# Nanobody variants against a bacterial transcriptional regulator

Target, a bacterial transcriptional regulator: MELDDLRGHAESAAALLKSLANADRLLLLCQLMAGEKSVSELEALTGVRQPTLSQQLGVLRGEGLVATRRDGKWIYYSIASAEALAMLSALYALYCAPGKDEGGR

Starting nanobody, numbered sequentially along the chain: QLQLVESGGGLVQAGGSLRLSCTASGSTYAMGWFRQGPGKEREFVAVIFVVSGIAYYVDSVKGRFTISRDNAKNTLYLQMNSLKSEDTAVYYCAASESRGSNFAYWGKGTRVTVSS

The predicted pose of the binder on its target:
């Protein structure tokens, strides 16, 4: 792999990591791994309140990590990025998976 | 336009196994399986990156499902073992063409029913 190609890949990876480097955005994305959700479902499941909720969903959509569909006046969000799915799966396995609990007694 | 065709769905007893296939008509960067259960939203199941072969899974299927790819046949597989009733769903194959692109290509789905 040429150095210029590696630099391009590093820049793309860094952009993804910057997109994920926010606790509210991680919570939203983790909920979306379990299926698409409306804005009100995301608020209820994550506790992220307006206007922050709309701001963070806007960031995720603008960066291509989520997609939307309309159903009447409801907007549903879903994860659209293969790289985001991969990173979230790894993070979930490291921090949240019940089978990895060392038992902080 | 990239075409994805799933097959292998069917009726299976709980605890049983089933293998899904998805043939792609052209080059892909990442391929994945999603599923939509009765009355539920479509959810992520597994993804594989075509060149590296690295795969990731939703936690509920880890240890039971294996995503894999046969490069010679341009075919994606999902081996499903220890099936449970909650695995009942229409399973969709999806693909992205390049790094950073969305899953823009979807198959029509193949139905899996797990009976008790």
């Amino acid at each position: 792999m040429e150095l210029d190609d590696l630099r391009g890949h590093a820049e793309s990876a860094a952009a993804l990591l910057k997109s994920l480097a926010n606790a509210d955005r991680l919570l939203l994305l983790c909920q979306l791994m379990a299926g698409e959700k409306s804005v009100s479902e995301l608020e209820a499941l994550t506790g992220v309140r307006q206007p922050t909720l709309s701001q963070q969903l806007g960031v995720l959509r603008g960066e291509g990590l989520v997609a939307t569909r309309r159903d009447g006046k409801w907007i549903y969000y879903s994860i659209a990025s293969a790289e985001a799915l991969a990173m979230l799966s790894a993070l979930y396995a490291l921090y949240c998976a019940p089978g990895k609990d060392e038992g902080g007694r | 336009q990239l075409q994805l065709v799933e097959s292998g769905g069917g009726l299976v007893q709980a605890g049983g196994s089933l293998r899904l296939s998805c043939t792609a008509s052209g080059s892909t960067y990442a391929m994945g399986w999603f599923r939509q259960g009765p009355g539920k939203e479509r959810e992520f199941v597994a993804v594989i990156f075509v060149v590296s072969g690295i795969a990731y899974y939703v936690d509920s299927v880890k240890g039971r499902f294996t995503i894999s790819r046969d490069n010679a046949k341009n075919t994606l597989y999902l081996q499903m073992n220890s099936l449970k009733s909650e695995d009942t769903a229409v399973y969709y194959c999806a693909a992205s063409e390049s790094r950073g692109s969305n899953f823009a290509y979807w198959g029509k789905g193949t139905r899996v029913t797990v009976s008790s």

Every structure and binding effect here is a computed estimate, presumably reasonable, and none is a measurement.

## Design 1: R99I/N102F

Checked in silico, R99I/N102F looks like a large downgrade in predicted binding. In the starting binder, R99 hydrogen-bonds to target H9 and N102 rests against target A80. With both made hydrophobic, the binder cannot be placed reliably, and neither replacement can be blamed alone. The starting design remains the current lead.

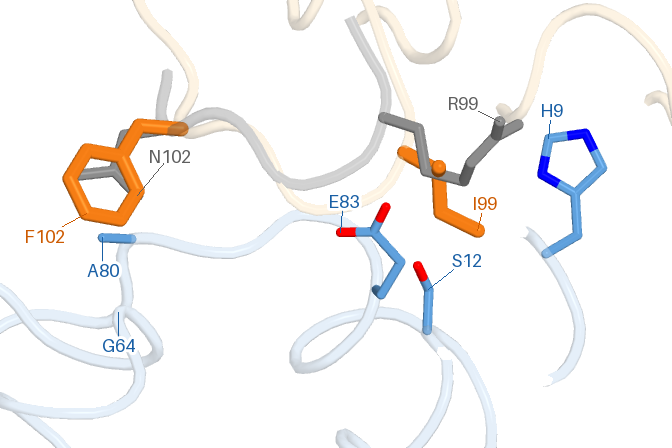
N102F and R99I near target H9, S12, G64, A80 and E83, with old side chains gray, new ones orange and target residues blue. The close-ups each come from a single predicted structure, whose polar contacts are dashed; only those that persist from model to model count as bonds in the text.

## Design 2: R99T/F103I

In silico, R99T/F103I should leave predicted affinity about the same. T99 trades the hydrogen bond to target H9 for one to target E83. I103 keeps the backbone bond to target A80, while its packing shifts from target A82 and L85 to A80 and A82. Gains and losses may cancel, and neither replacement is kept.

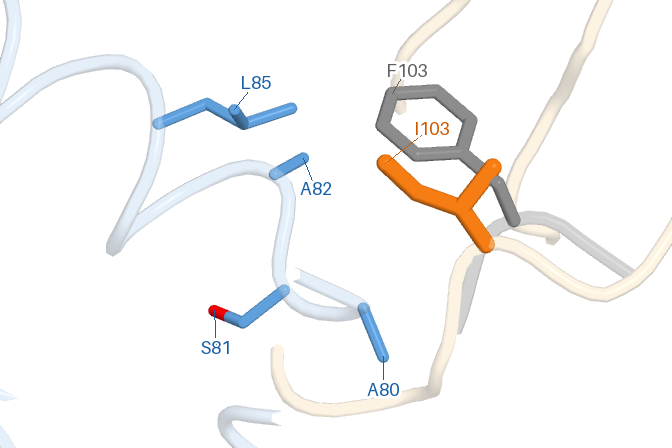
F103I beside target A80, S81, A82 and L85.

## Design 3: V51K/F103L

The V51K/F103L form is predicted to grip the target more tightly. Binder position 51 makes no lasting contact as either valine or lysine. L103 retains the backbone bond to target A80 and the contact with A82 but no longer reaches L85, so the contacts do not explain the gain. Both replacements enter the current lead.

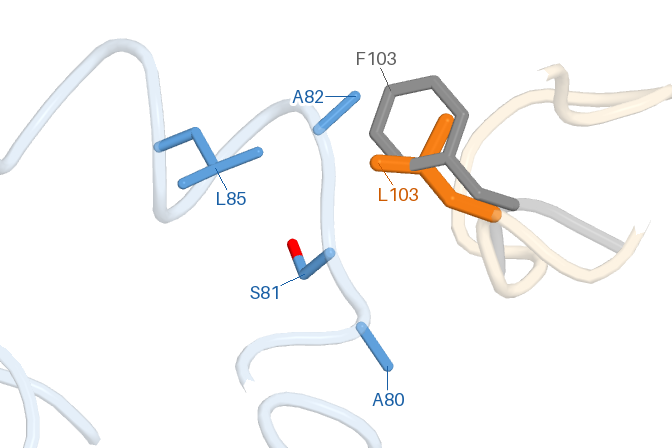
F103L beside target A80, S81, A82 and L85.

## Design 4: V47M/G100R

The V47M/G100R variant's modelled engagement with the target likely fades. Binder V47 only grazes target A82, whereas methionine lies against A82, L85 and A86. R100 preserves the glycine's backbone hydrogen bond to target E83. Methionine may crowd the helix, or the binder loop may need glycine's flexibility. Both replacements are dropped.

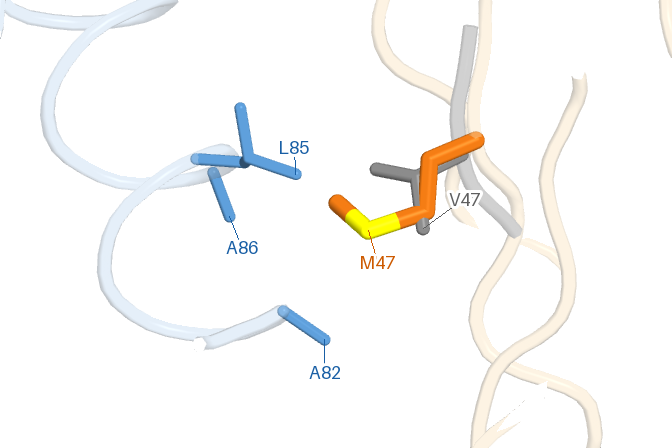
V47M beside target A82, L85 and A86.

## Design 5: L103F

Checked computationally, L103F looks like a downgrade. Phenylalanine regains target L85, but binder E41 loses its contact with target G35, perhaps because the larger ring shifts how the binder sits. Since K51 is unchanged, this comparison isolates a benefit of leucine at 103, which stays.

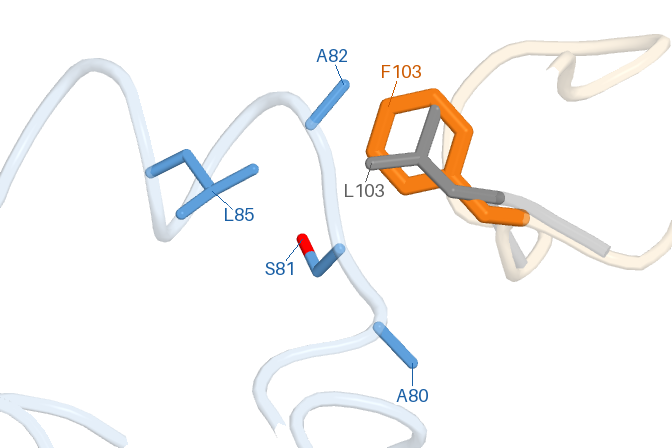
L103F beside target A80, S81, A82 and L85.

## Design 6: F49N

F49N should sharply lower computed affinity. Binder F49 covers target A82, E83 and A86, a helical patch where small alanines leave room for a broad ring. Asparagine is shorter and polar, and the variant has no dependable binding position, suggesting that this packing anchors the interface. F49 is retained.

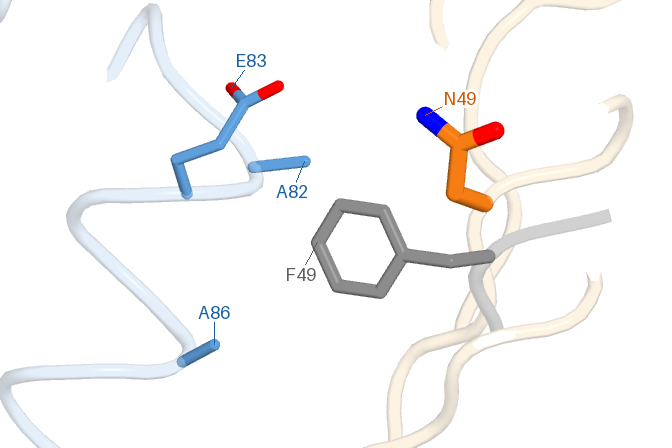
F49N beside target A82, E83 and A86.

## Design 7: Y56F/L103D

The Y56F/L103D form is expected to hold the target far less tightly. In the current lead, Y56 meets target A86 and S89, and L103 meets target A82. The variant's complex is too uncertain to read. Burying aspartate's charge against an alanine is a plausible cost, though this pair cannot separate the replacements. The current lead stands.

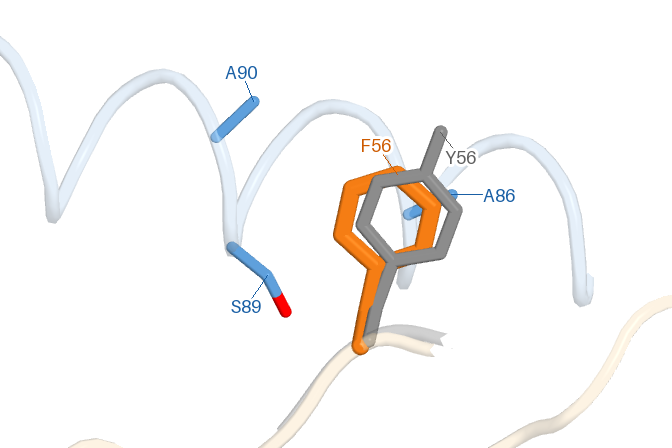
Y56F, overlaid on the earlier design's pose, beside target A86, S89 and A90.

## Design 8: Y56F

With Y56F alone, predicted engagement likely intensifies. Both rings sit against target A86 and S89. The tyrosine hydroxyl makes no hydrogen bond to the target, so removing it may spare the cost of partly burying a polar group. The result also points to L103D as the liability in design 7. F56 joins the current lead.

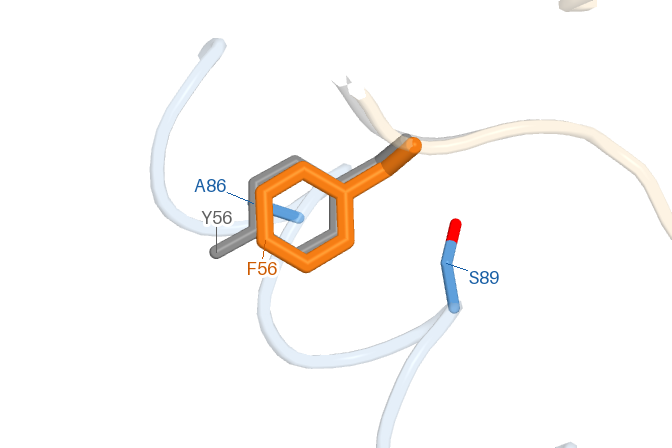
Y56F beside target A86 and S89.

## Design 9: F49L

Checked in silico, F49L looks like a severe downgrade in expected binding. With the ring over target A82, E83 and A86 gone, no trustworthy complex emerges. Leucine is also nonpolar, so hydrophobicity alone seems insufficient, and the ring's size and flatness probably matter. The current lead keeps F49.

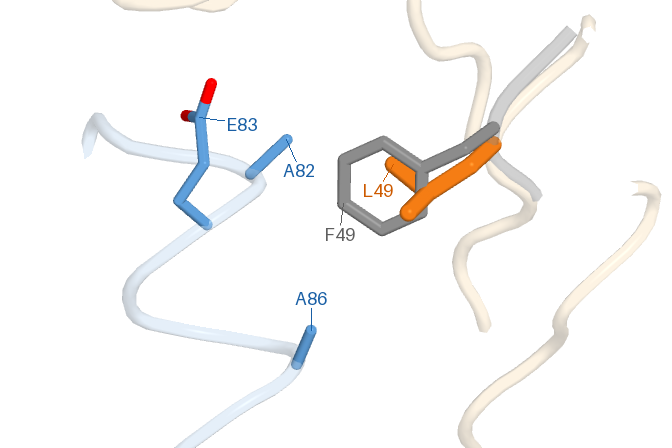
F49L beside target A82, E83 and A86.

## Design 10: R99L/L103I

R99L/L103I should reduce predicted affinity. L99 leans on target E83 but cannot supply arginine's hydrogen bond to H9. I103 keeps leucine's contacts and adds packing against target A80. Isoleucine is tolerated alongside polar T99 in design 2, so the lost bond is a suspect, but so is the loss of leucine at 103. Neither replacement carries forward.

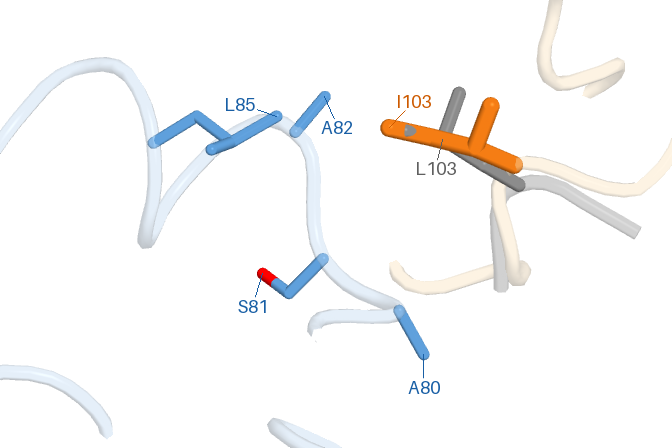
L103I beside target A80, S81, A82 and L85.

## Design 11: F56Y/N102G

The F56Y/N102G form is modelled to grip about as tightly as the current lead. Y56 still touches target A86 and S89, while G102 gives up most of asparagine's contact with target A80. Glycine may offset the return of the less favored tyrosine, although the contacts do not show how. The current lead is unchanged.

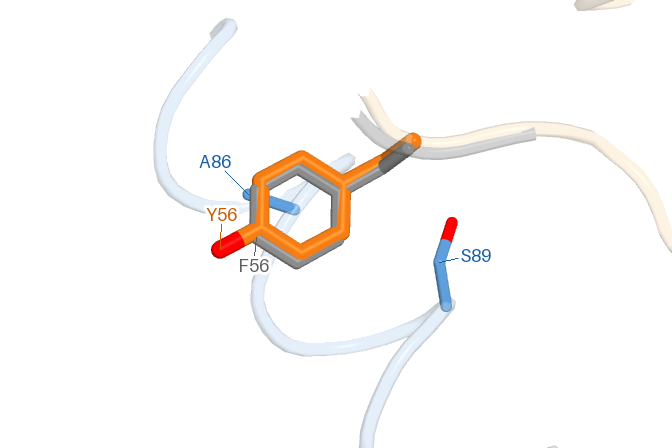
F56Y beside target A86 and S89.

## Design 12: N102Q

The N102Q variant's computed engagement likely strengthens. Asparagine contacts only target A80. Glutamine keeps that contact, settles against target G64 and hydrogen-bonds to the backbones of G64 and V66. Its extra methylene apparently brings the amide within reach of this loop and the adjoining strand. Q102 becomes part of the current lead.

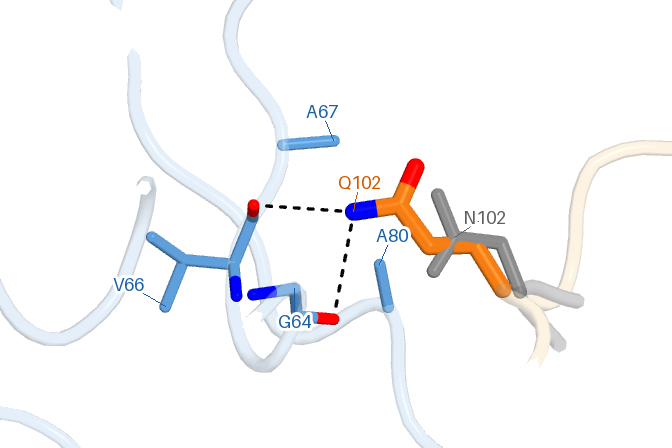
N102Q beside target G64, V66, A67 and A80.

## Design 13: R99P/L103F

Checked computationally, R99P/L103F looks like a step down. Binder R99 now hydrogen-bonds to target H9 and S12, whereas proline loses both and merely brushes E83. F103 exchanges packing against target A80 for L85. That replacement is already unfavorable in design 5, so proline's share of the loss is unclear. Both are set aside.

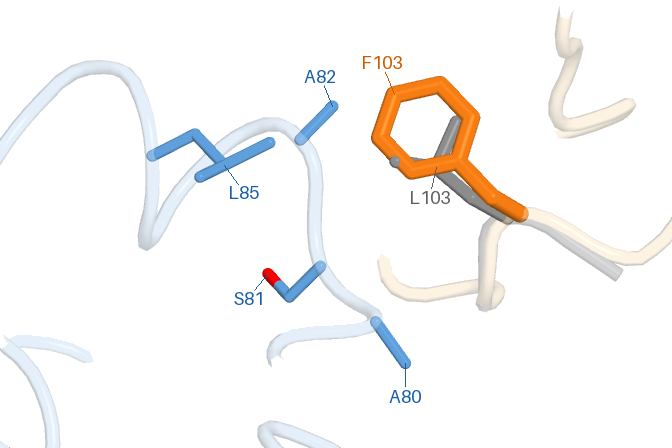
L103F beside target A80, S81, A82 and L85.

## Design 14: Q102W

In silico, Q102W should greatly lower expected affinity. Tryptophan touches target G64, A67 and A80 but forfeits the hydrogen bonds to the G64 and V66 backbones. Binder R99 also loses its bond to target S12, and binder L103 its packing against A80. Bulk seems a poor substitute for a well-placed amide, and Q102 stays.

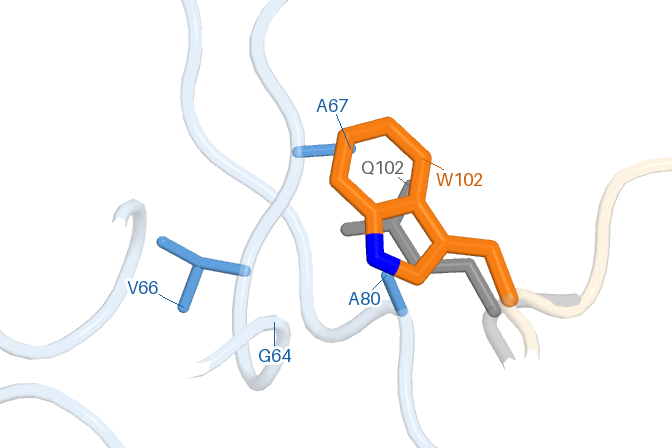
Q102W beside target G64, V66, A67 and A80.

## Design 15: F49D

The F49D form is predicted to grip much more loosely. Aspartate keeps none of the ring's contacts with target A82, E83 and A86, and its charge may repel E83. Binder V47 gains contact with target A82, but binder Y29 lets go of target E83 and binder R99 of target S12. F49 remains in the current lead.

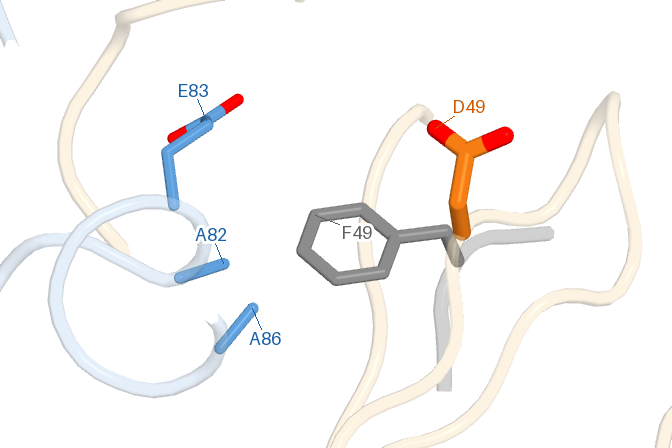
F49D beside target A82, E83 and A86.

## Design 16: Y29F

The Y29F variant's modelled engagement likely holds steady. The ring still lies against target E83, although the hydroxyl's hydrogen bond to it is gone, as is the bond from binder R99 to target S12. Neither bond appears essential here. With no clear gain, the current lead keeps Y29.

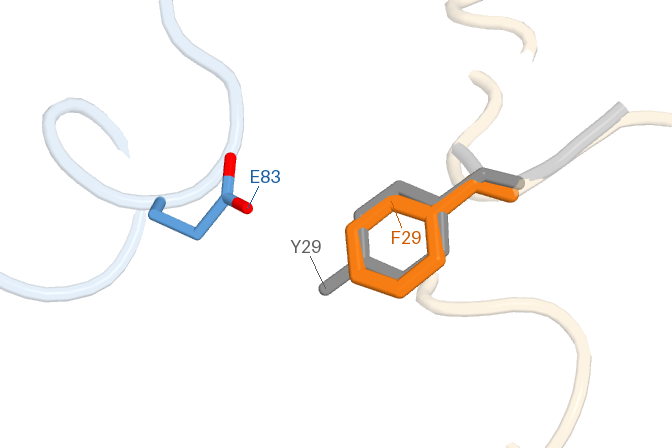
Y29F beside target E83.

## Design 17: Y29V

Checked in silico, Y29V looks like a downgrade in predicted binding. The short valine makes no persistent target contact, and binder R99 again loses target S12. Y29F sheds the same hydrogen bonds without evident cost, so the missing ring against target E83 is the likelier cause. Valine is not kept.

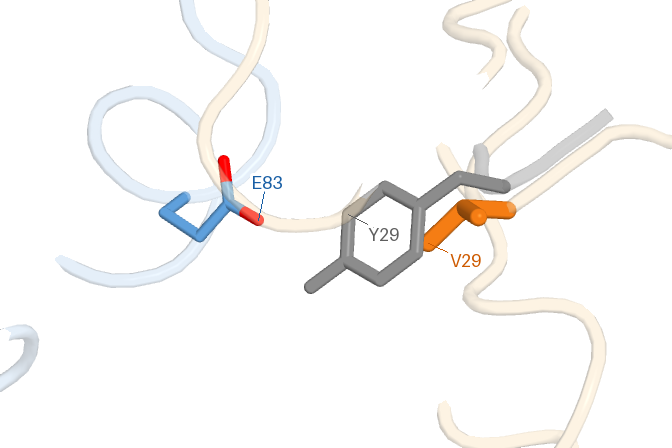
Y29V beside target E83.

## Design 18: Y29R

Y29R should lower computed affinity substantially. Arginine forms a salt bridge with target E83 in place of tyrosine's packing and hydrogen bond. However, binder G100 loses its backbone bond to E83, and binder R99 its bond to target S12. The new charge may draw E83 away from the binder loop, costing more than the salt bridge returns. Y29 stays.

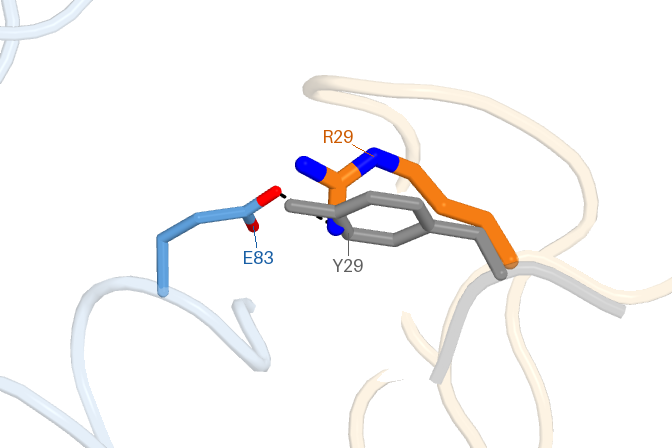
Y29R beside target E83.

## V51K/Y56F/N102Q/F103L

Design 12 is the best overall, with predicted binding far better than that of the start.

Its sequence: QLQLVESGGGLVQAGGSLRLSCTASGSTYAMGWFRQGPGKEREFVAVIFVKSGIAFYVDSVKGRFTISRDNAKNTLYLQMNSLKSEDTAVYYCAASESRGSQLAYWGKGTRVTVSS

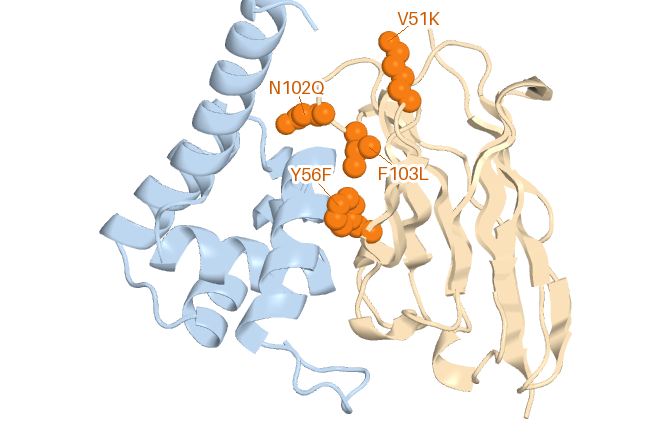
The whole complex, with the target pale blue, the binder pale orange and the V51K, Y56F, N102Q and F103L side chains as orange spheres.

The predictions favor a binder that covers the target's alanine-rich stretch from A80 to S89 with closely fitted nonpolar side chains. Binder position 49 needs its phenylalanine, as asparagine, leucine and aspartate all fare far worse. Phenylalanine is preferred to tyrosine at 56, and leucine to phenylalanine at 103, whose backbone bonds to target A80. At binder position 29, either tyrosine or phenylalanine provides a ring against target E83.

Around this core, the predictions favor glutamine at binder position 102 to reach the backbones of target G64 and V66. Binder R99, bonded to target H9 and S12, and binder G100, bonded to target E83, are reasonable to keep, though neither is varied alone. Binder K51 has no demonstrated benefit of its own, and the contacts made by binder E41, E43, F44 and D59 remain untested.

The binder replacements to avoid are those that remove the ring at 49 or 29, put tryptophan at 102 or, probably, place a negative charge at 103. An added contact or salt bridge is not enough when it displaces existing packing and backbone hydrogen bonds.